# Side-chain chemistry at the interface between a minibinder and NosL

A surface made mostly of loops, with carboxylates and exposed backbone lying beside methionine, leucine and proline, poses a mixed chemical problem. A binder must cover the nonpolar groups while supplying partners for the polar ones it shields from water. Here that surface belongs to the nitrous oxide reductase accessory protein NosL from Undibacterium, and the binder is a two-helix protein of 63 residues.

Target sequence: MMMTRRSFILSAIASSLLASSLTGCSQSNSVKTLTPVEIDTHTTCDLDGMLLADYAGPKAQIFYTGNDTPTFFCDTVELFHTLLAPEQVKAIAAVYVQDMGKADWEQPRNNWFDAKTGFYVLGSKRHGSMGPTIASFAQETDAKKFAAEWGGKLLRYAEIKADMVDLSGGALHDTRM

Starting binder: QEESVEELERKYRRSEMKFFLPLELFKQSKDPEEREELFKILEKVEKNLERLARMIERRRRQQ

Computed backbone of the complex, before any changes:
Amino acid sequence: MMMTRRSFILSAIASSLLASSLTGCSQSNSVKTLTPVEIDTHTTCDLDGMLLADYAGPKAQIFYTGNDTPTFFCDTVELFHTLLAPEQVKAIAAVYVQDMGKADWEQPRNNWFDAKTGFYVLGSKRHGSMGPTIASFAQETDAKKFAAEWGGKLLRYAEIKADMVDLSGGALHDTRM
Amino acid sequence: QEESVEELERKYRRSEMKFFLPLELFKQSKDPEEREELFKILEKVEKNLERLARMIERRRRQQ
Repeated sequence: MMMTRRSFILSAIASSLLASSLTGCSQSNSVKTLTPVEIDTHTTCDLDGMLLADYAGPKAQIFYTGNDTPTFFCDTVELFHTLLAPEQVKAIAAVYVQDMGKADWEQPRNNWFDAKTGFYVLGSKRHGSMGPTIASFAQETDAKKFAAEWGGKLLRYAEIKADMVDLSGGALHDTRM
Repeated sequence: QEESVEELERKYRRSEMKFFLPLELFKQSKDPEEREELFKILEKVEKNLERLARMIERRRRQQ
């Protein structure tokens, strides 16, 4: 009885080492799992070619279904304009924005989070890449603190509507482009 | 793949359109700090327009 139990224990230890390699094999499928891609000095906005690294305010990225390379935007206003445009027919796999409660406003890096879970401040005095922007936060308390300091209205993802993110800004439409 | 001339020209026009809002806000602002922020934005947009113009010119020469 003791001899059989000792052999089982030794076999279990050896089997657990092999099981670790099997767990690693499962993780090869997660290579297709979309994760946010960090910007660098060459990253450009899809809409206008602007270098994201040169501008203040929250950045954004979209992963379209079937493409593991994100489409970048230098401003959350451009993200929501794109998402809410009637021409938007591509299937979307993931959307990320930066948490400006943690990121530096002038040179934002890292701190990407799922845009659908965010808290947003519209109409603040704090400028993004093109002037007026929508500040994005992973935490409600950070969004409320920002709104108290800079003004603006707190919104959730689903409350952002197309008329709030018109890239014309009124002035651009007045020129009738 | 390299962007076509047409794609670069589209981006140029969109960058021009985005120039107008910060310019209008700059004209209206009386706050020196806000004016400085908006001026820096305008300078960066102008640099982007110049970069796109050079890329367009180079691509036209290659065709």

All structures and effects on binding described here are computed, not measured. Each mutant is made from, and compared with, the best binder so far, called the incumbent.

## 1. Lys11Arg/Lys44Val

Lys11Arg/Lys44Val is predicted to impair binding. On the binder's first helix, Arg11 keeps lysine's contact with target Asp48 and adds hydrogen bonds to the backbone of Cys45 and Asp46. On the second, Val44 still touches target Asp54 and Tyr55 but loses the hydrogen bonds to both. That loss may outweigh the gains, which include a salt bridge from binder Lys47 to target Asp54.

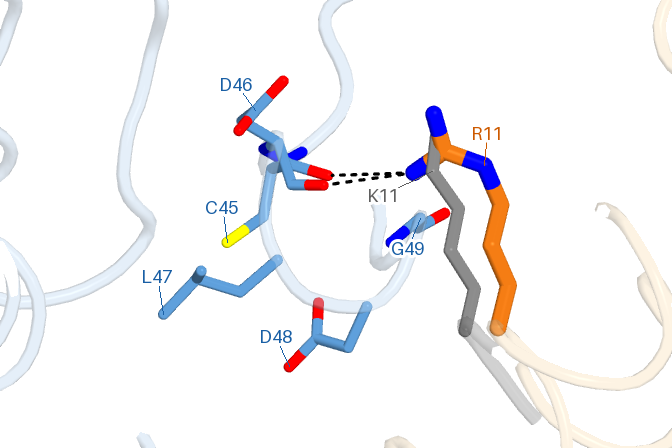
Lys11Arg beside target residues Cys45 to Gly49, with the old side chain gray, the new one orange and the target's residues blue. Throughout, dashed lines are the polar contacts of just the one model drawn; some don't hold up in repeat predictions, and the text doesn't count them.

## 2. Lys11Ser/Leu21Tyr

Lys11Ser/Leu21Tyr is expected to be a far weaker binder, and no reliable bound arrangement emerges. Serine may be too short to replace lysine against target Asp48, or tyrosine too bulky for leucine's place against Pro132.

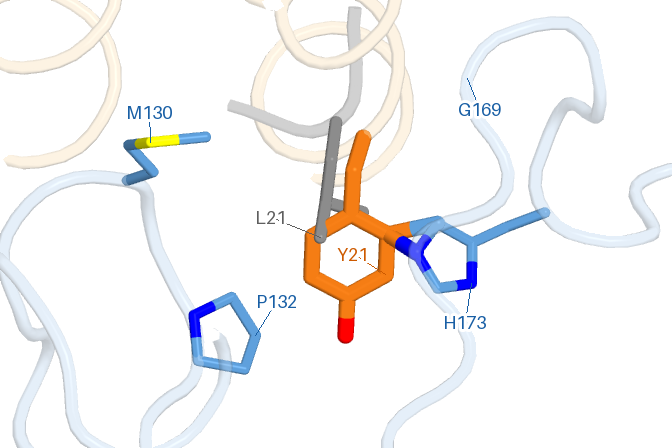
Leu21Tyr with target Met130, Pro132, Gly169 and His173.

## 3. Leu25Phe/Glu34Ser/Arg51Ser

Leu25Phe/Glu34Ser/Arg51Ser underperforms in silico. Phe25 preserves the contact with target Pro132, but binder Leu21 loses its own. Ser34 only grazes target His127, against which glutamate lay, and Ser51 gives up arginine's hydrogen bond to the target's Gly49 backbone. No single loss can be assigned the blame.

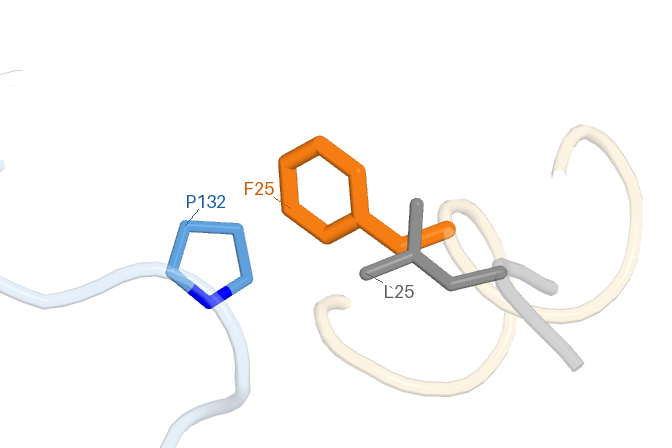
Leu25Phe next to target Pro132.

## 4. Arg14Gly/Arg51Ser

Arg14Gly/Arg51Ser is predicted to improve binding and becomes the incumbent. Both mutations remove contacts: Gly14 hardly reaches target Leu47 and Asp48, and Ser51 has no lasting partner. However, binder Ser15 now hydrogen-bonds to the target's Asp48 backbone, and binder Lys11 reaches target Gly49. Removing Arg14 may let the first helix settle against this loop, even though binder Glu7 comes near the like-charged target Asp46.

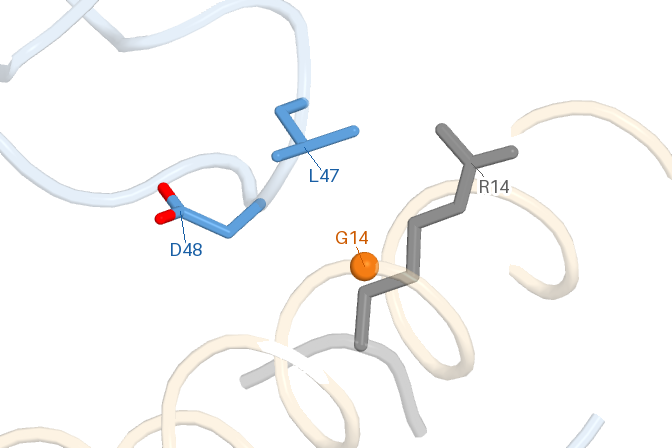
Arg14Gly beside target Leu47 and Asp48.

## 5. Glu34Tyr/Val45Glu/Asn48Met

Glu34Tyr/Val45Glu/Asn48Met underperforms severely in silico, leaving its placement uncertain. In the incumbent, binder Glu34 meets target His127, Val45 and Asn48 cover target Met50, and Asn48 hydrogen-bonds to the target's Asp48 backbone. A charge beside Met50 and the loss of that amide are both plausible costs.

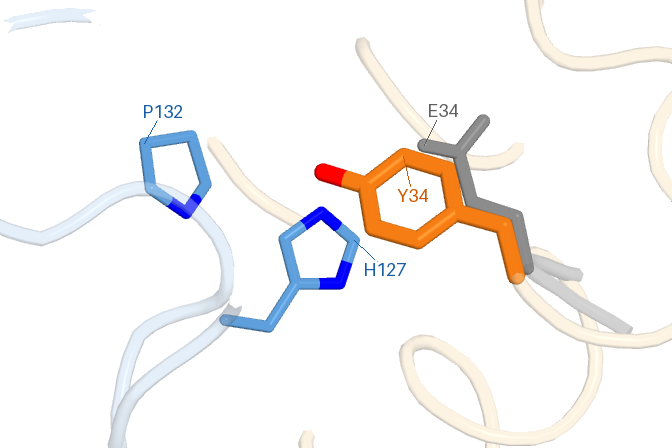
Glu34Tyr near target His127 and Pro132, with the mutant laid onto the earlier design's pose.

## 6. Gly14Arg/Pro22Val

Gly14Arg/Pro22Val leaves predicted binding essentially unchanged, so the incumbent stays. Arg14 again lies against target Leu47 and Asp48, while the recently gained contacts of binder Lys11 and Ser15 disappear. Val22 touches target Met130 more lightly than proline does, but it restores a backbone NH within the first helix, which might offset a cost from arginine.

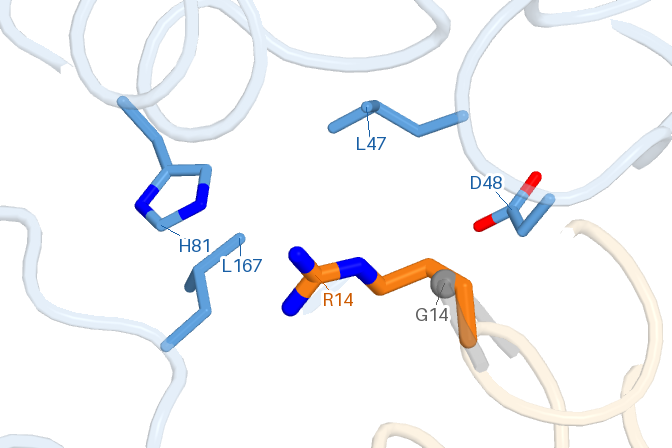
Gly14Arg among target Leu47, Asp48, His81 and Leu167.

## 7. Gly14Arg/Leu38Tyr

With Gly14Arg/Leu38Tyr, a much weaker binder is expected. Tyr38, on the second helix, retains leucine's contact with target His127 and adds a hydrogen bond to it. Arg14 returns to target Leu47 and Asp48, and the same Lys11 and Ser15 contacts vanish. Since the preceding mutant also loses these, they do not explain so large a decline.

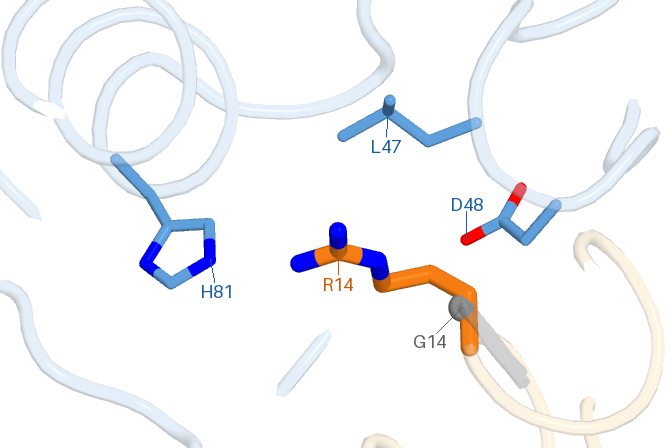
Gly14Arg with target Leu47, Asp48 and His81.

## 8. Leu21Gly/Asn48Leu

Leu21Gly/Asn48Leu is predicted to impair binding sharply, and the binder cannot be placed with confidence. Glycine removes the side chain resting on target Pro132, while leucine cannot reproduce asparagine's hydrogen bond to the target's Asp48 backbone. Both nonpolar replacements of binder Asn48 accompany large declines, suggesting that its amide matters, although neither is tested alone.

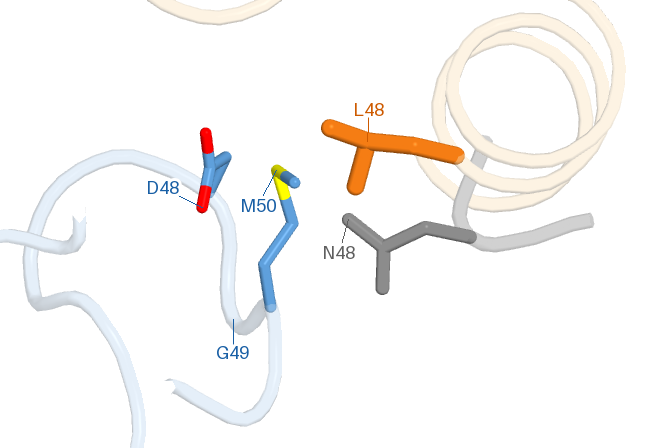
Asn48Leu beside target Asp48, Gly49 and Met50.

## 9. Arg13Ala/Leu21Asn/Lys44Arg

Arg13Ala/Leu21Asn/Lys44Arg is expected to be a weaker binder. Position 13 has no persistent target contact before or after, and Arg44 reproduces lysine's interactions with target Asp54 and Tyr55. The visible difference is Asn21, which trades target Pro132 for Leu172 and may be too polar for these surroundings.

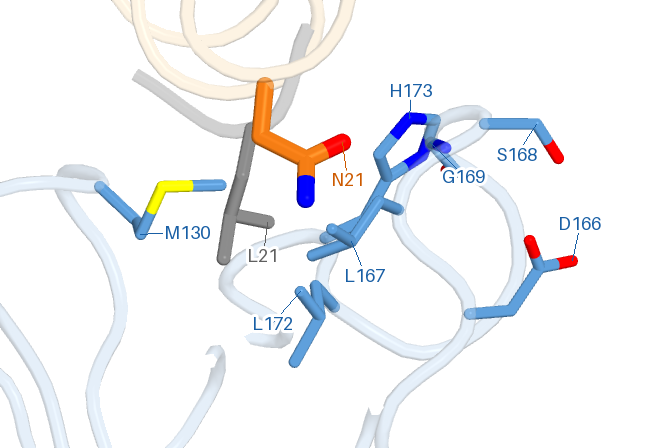
Leu21Asn among target residues including Met130, Leu167 and Leu172.

## 10. Leu21Met/Ser51Arg

Leu21Met/Ser51Arg performs on a par with the incumbent in silico and is not retained. Met21 leaves target Pro132 for Met130, Leu167 and Leu172, consistent with this patch accepting a flexible hydrophobic chain. Arg51 recovers its hydrogen bond to target Gly49, while binder Ser15 loses its bond to target Asp48.

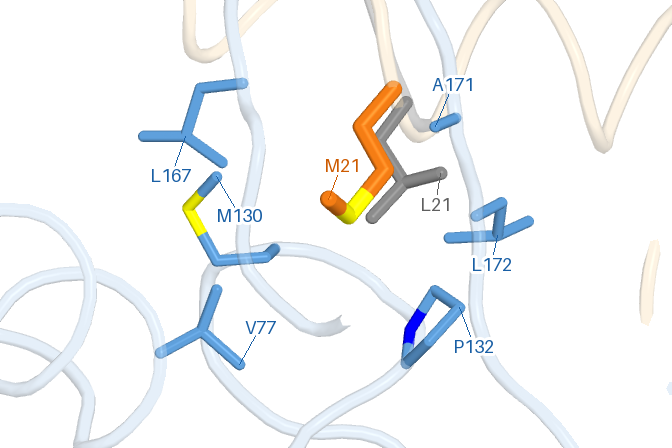
Leu21Met with target Met130, Pro132, Leu167 and Leu172.

## 11. Glu16Gly/Glu34Tyr/Lys44Asn

A large loss of binding is predicted for Glu16Gly/Glu34Tyr/Lys44Asn. Tyr34 extends beyond target His127 to Asp174, Arg176 and Met177, hydrogen-bonding to Asp174. The shorter Asn44, however, keeps target Tyr55 but loses the bond to the Asp54 backbone. Position 16 remains off the interface, where glycine could destabilize the helix. The added contacts apparently fail to compensate.

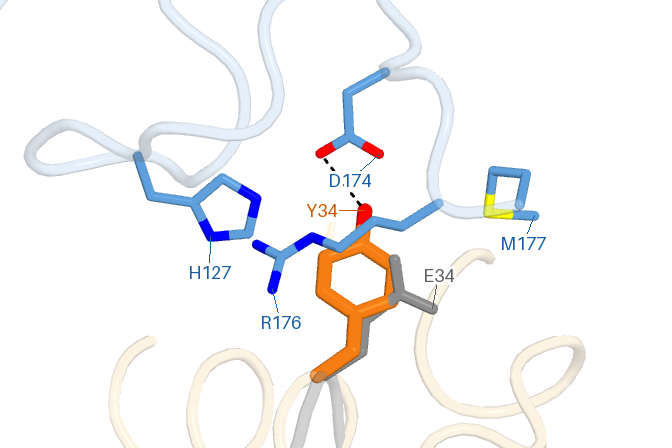
Glu34Tyr with target His127, Asp174, Arg176 and Met177, the old binder being laid onto the new pose.

## 12. Gly14Met/Leu21Met/Leu25Tyr

Gly14Met/Leu21Met/Leu25Tyr underperforms the incumbent in silico. Met21 moves from target Pro132 to Met130, and Tyr25 stays on Pro132. Met14 engages target Leu47, but binder Lys11 loses target Gly49 and Ser15 loses its hydrogen bond. This repeats the pattern seen with Arg14, suggesting that bulk here alters how the helix meets the loop.

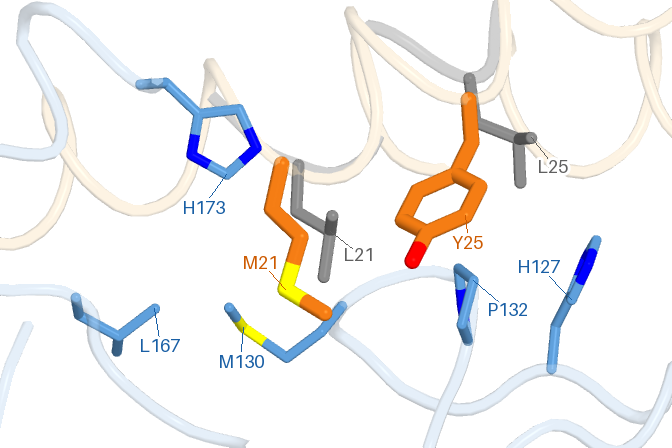
Leu21Met and Leu25Tyr near target His127, Met130, Pro132 and Leu167.

## 13. Arg13Tyr/Glu37Lys/Ile41Leu

Arg13Tyr/Glu37Lys/Ile41Leu is predicted to impair binding. Tyr13 merely brushes target Ser168, and Leu41 settles against target Tyr55 and Ser129, whereas isoleucine skims residues 128 to 131. Lys37 forfeits glutamate's hydrogen bond to target His127, a plausible cost if that histidine needs an acceptor.

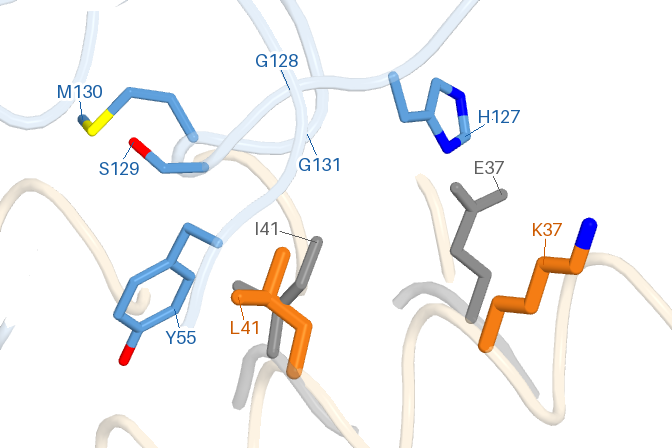
Ile41Leu and Glu37Lys beside target Tyr55 and His127 to Gly131.

## 14. Pro22Val/Leu38Tyr

Pro22Val/Leu38Tyr outperforms the incumbent in silico and replaces it. Val22 keeps the contact with target Met130, and the broader ring of Tyr38 covers target Gly131 as well as His127. Binder Leu21 shifts from target Pro132 to Leu167, and the Ser15 hydrogen bond proves dispensable. Each mutation fares less well when paired with Arg14, which suggests that arginine is a liability there.

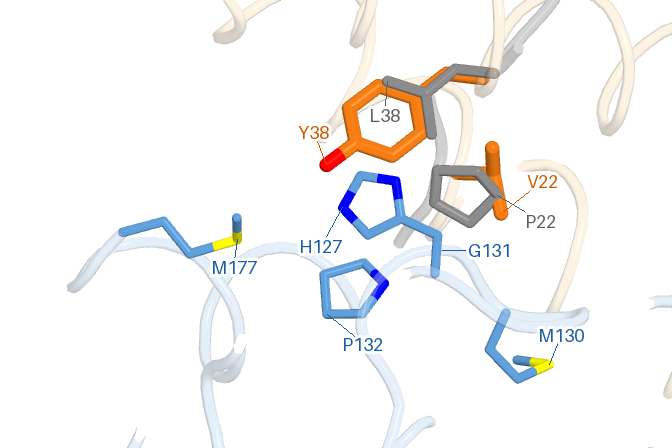
Leu38Tyr and Pro22Val with target His127, Met130, Gly131 and Pro132.

## 15. Pro32Arg/Glu34Asp/Glu37Ser

Pro32Arg/Glu34Asp/Glu37Ser is expected to be a stronger binder and is carried forward. Asp34 stays against target His127 and gains a salt bridge to Lys125, as does Asp31 in the binder's connecting loop. Ser37 preserves the hydrogen bond to His127, and position 32 still makes no stable contact. The new charge pairing is a likely explanation, though the mutations are not separated.

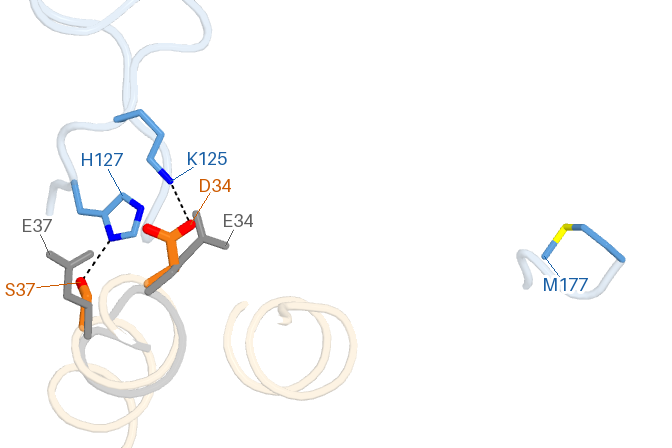
Glu34Asp and Glu37Ser near target Lys125, His127 and Met177.

## 16. Arg10Glu/Lys44Arg

Arg10Glu/Lys44Arg underperforms in silico. Binder Arg10 forms a salt bridge with target Asp46 and a hydrogen bond to its backbone, whereas Glu10 only grazes target Leu47. Because Arg44 again matches lysine's contacts, the charge reversal beside an acidic loop is the likelier cause, despite a new bond from binder Lys11 to the target's Asp46 backbone.

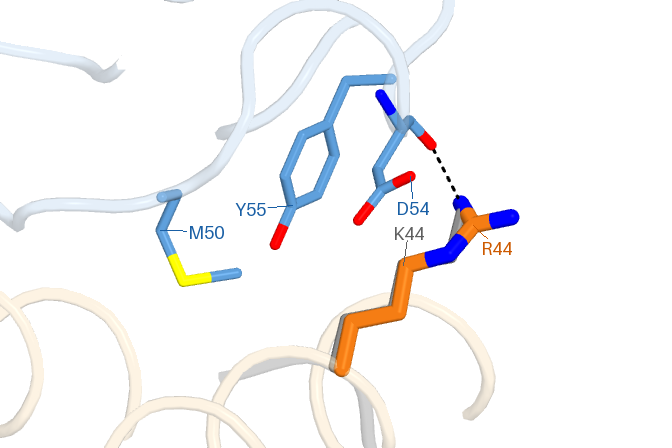
Lys44Arg beside target Met50, Asp54 and Tyr55.

## The resulting binder

Mutant 15 is the best overall, combining Arg14Gly/Pro22Val/Pro32Arg/Glu34Asp/Glu37Ser/Leu38Tyr/Arg51Ser. Its interface is modelled with confidence, and it is predicted to bind far better than the starting design.

Final binder: QEESVEELERKYRGSEMKFFLVLELFKQSKDREDRESYFKILEKVEKNLESLARMIERRRRQQ

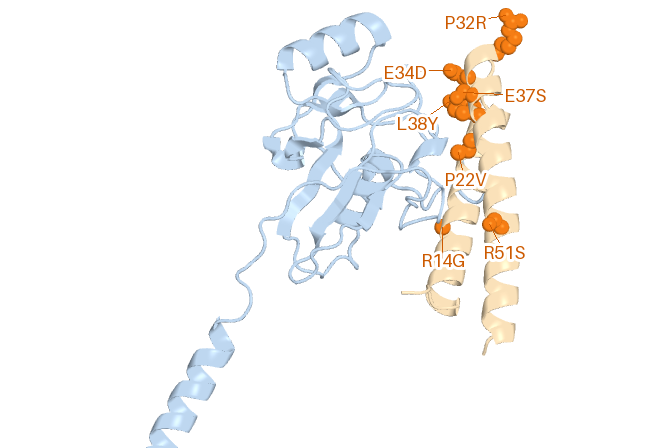
The final complex, with the target pale blue, the binder pale orange and side chains that differ from the start shown as orange spheres.

## What the predictions favor

Toward the target's acidic residues, the predictions favor positive charge: binder Arg10 and Lys11 at Asp46 and Asp48, and Lys18 bridging Asp48 and Glu78. Glycine at binder position 14 appears to leave useful room. Across the target's Leu47, Leu167, Met130 and Pro132, the preferred cover is aliphatic, from binder Met17, Leu21, Val22 and Leu25.

On the second helix, binder Lys44 and Asn48 donate hydrogen bonds to the target backbone at Asp54 and Asp48, with Ile41 against target Tyr55 and Val45 against Met50. Target His127 is matched by a hydrogen-bonding partner at binder position 37 and by Tyr38, and target Lys125 by binder Asp31 and Asp34.

Since every mutant combines mutations, the cautions are inferences. The predictions disfavor acids at binder positions 10 and 45, long side chains at 14, glycine, asparagine or tyrosine at 21, aromatic rings at 25 and 34, lysine at 37, short side chains at 44 and nonpolar ones at 48.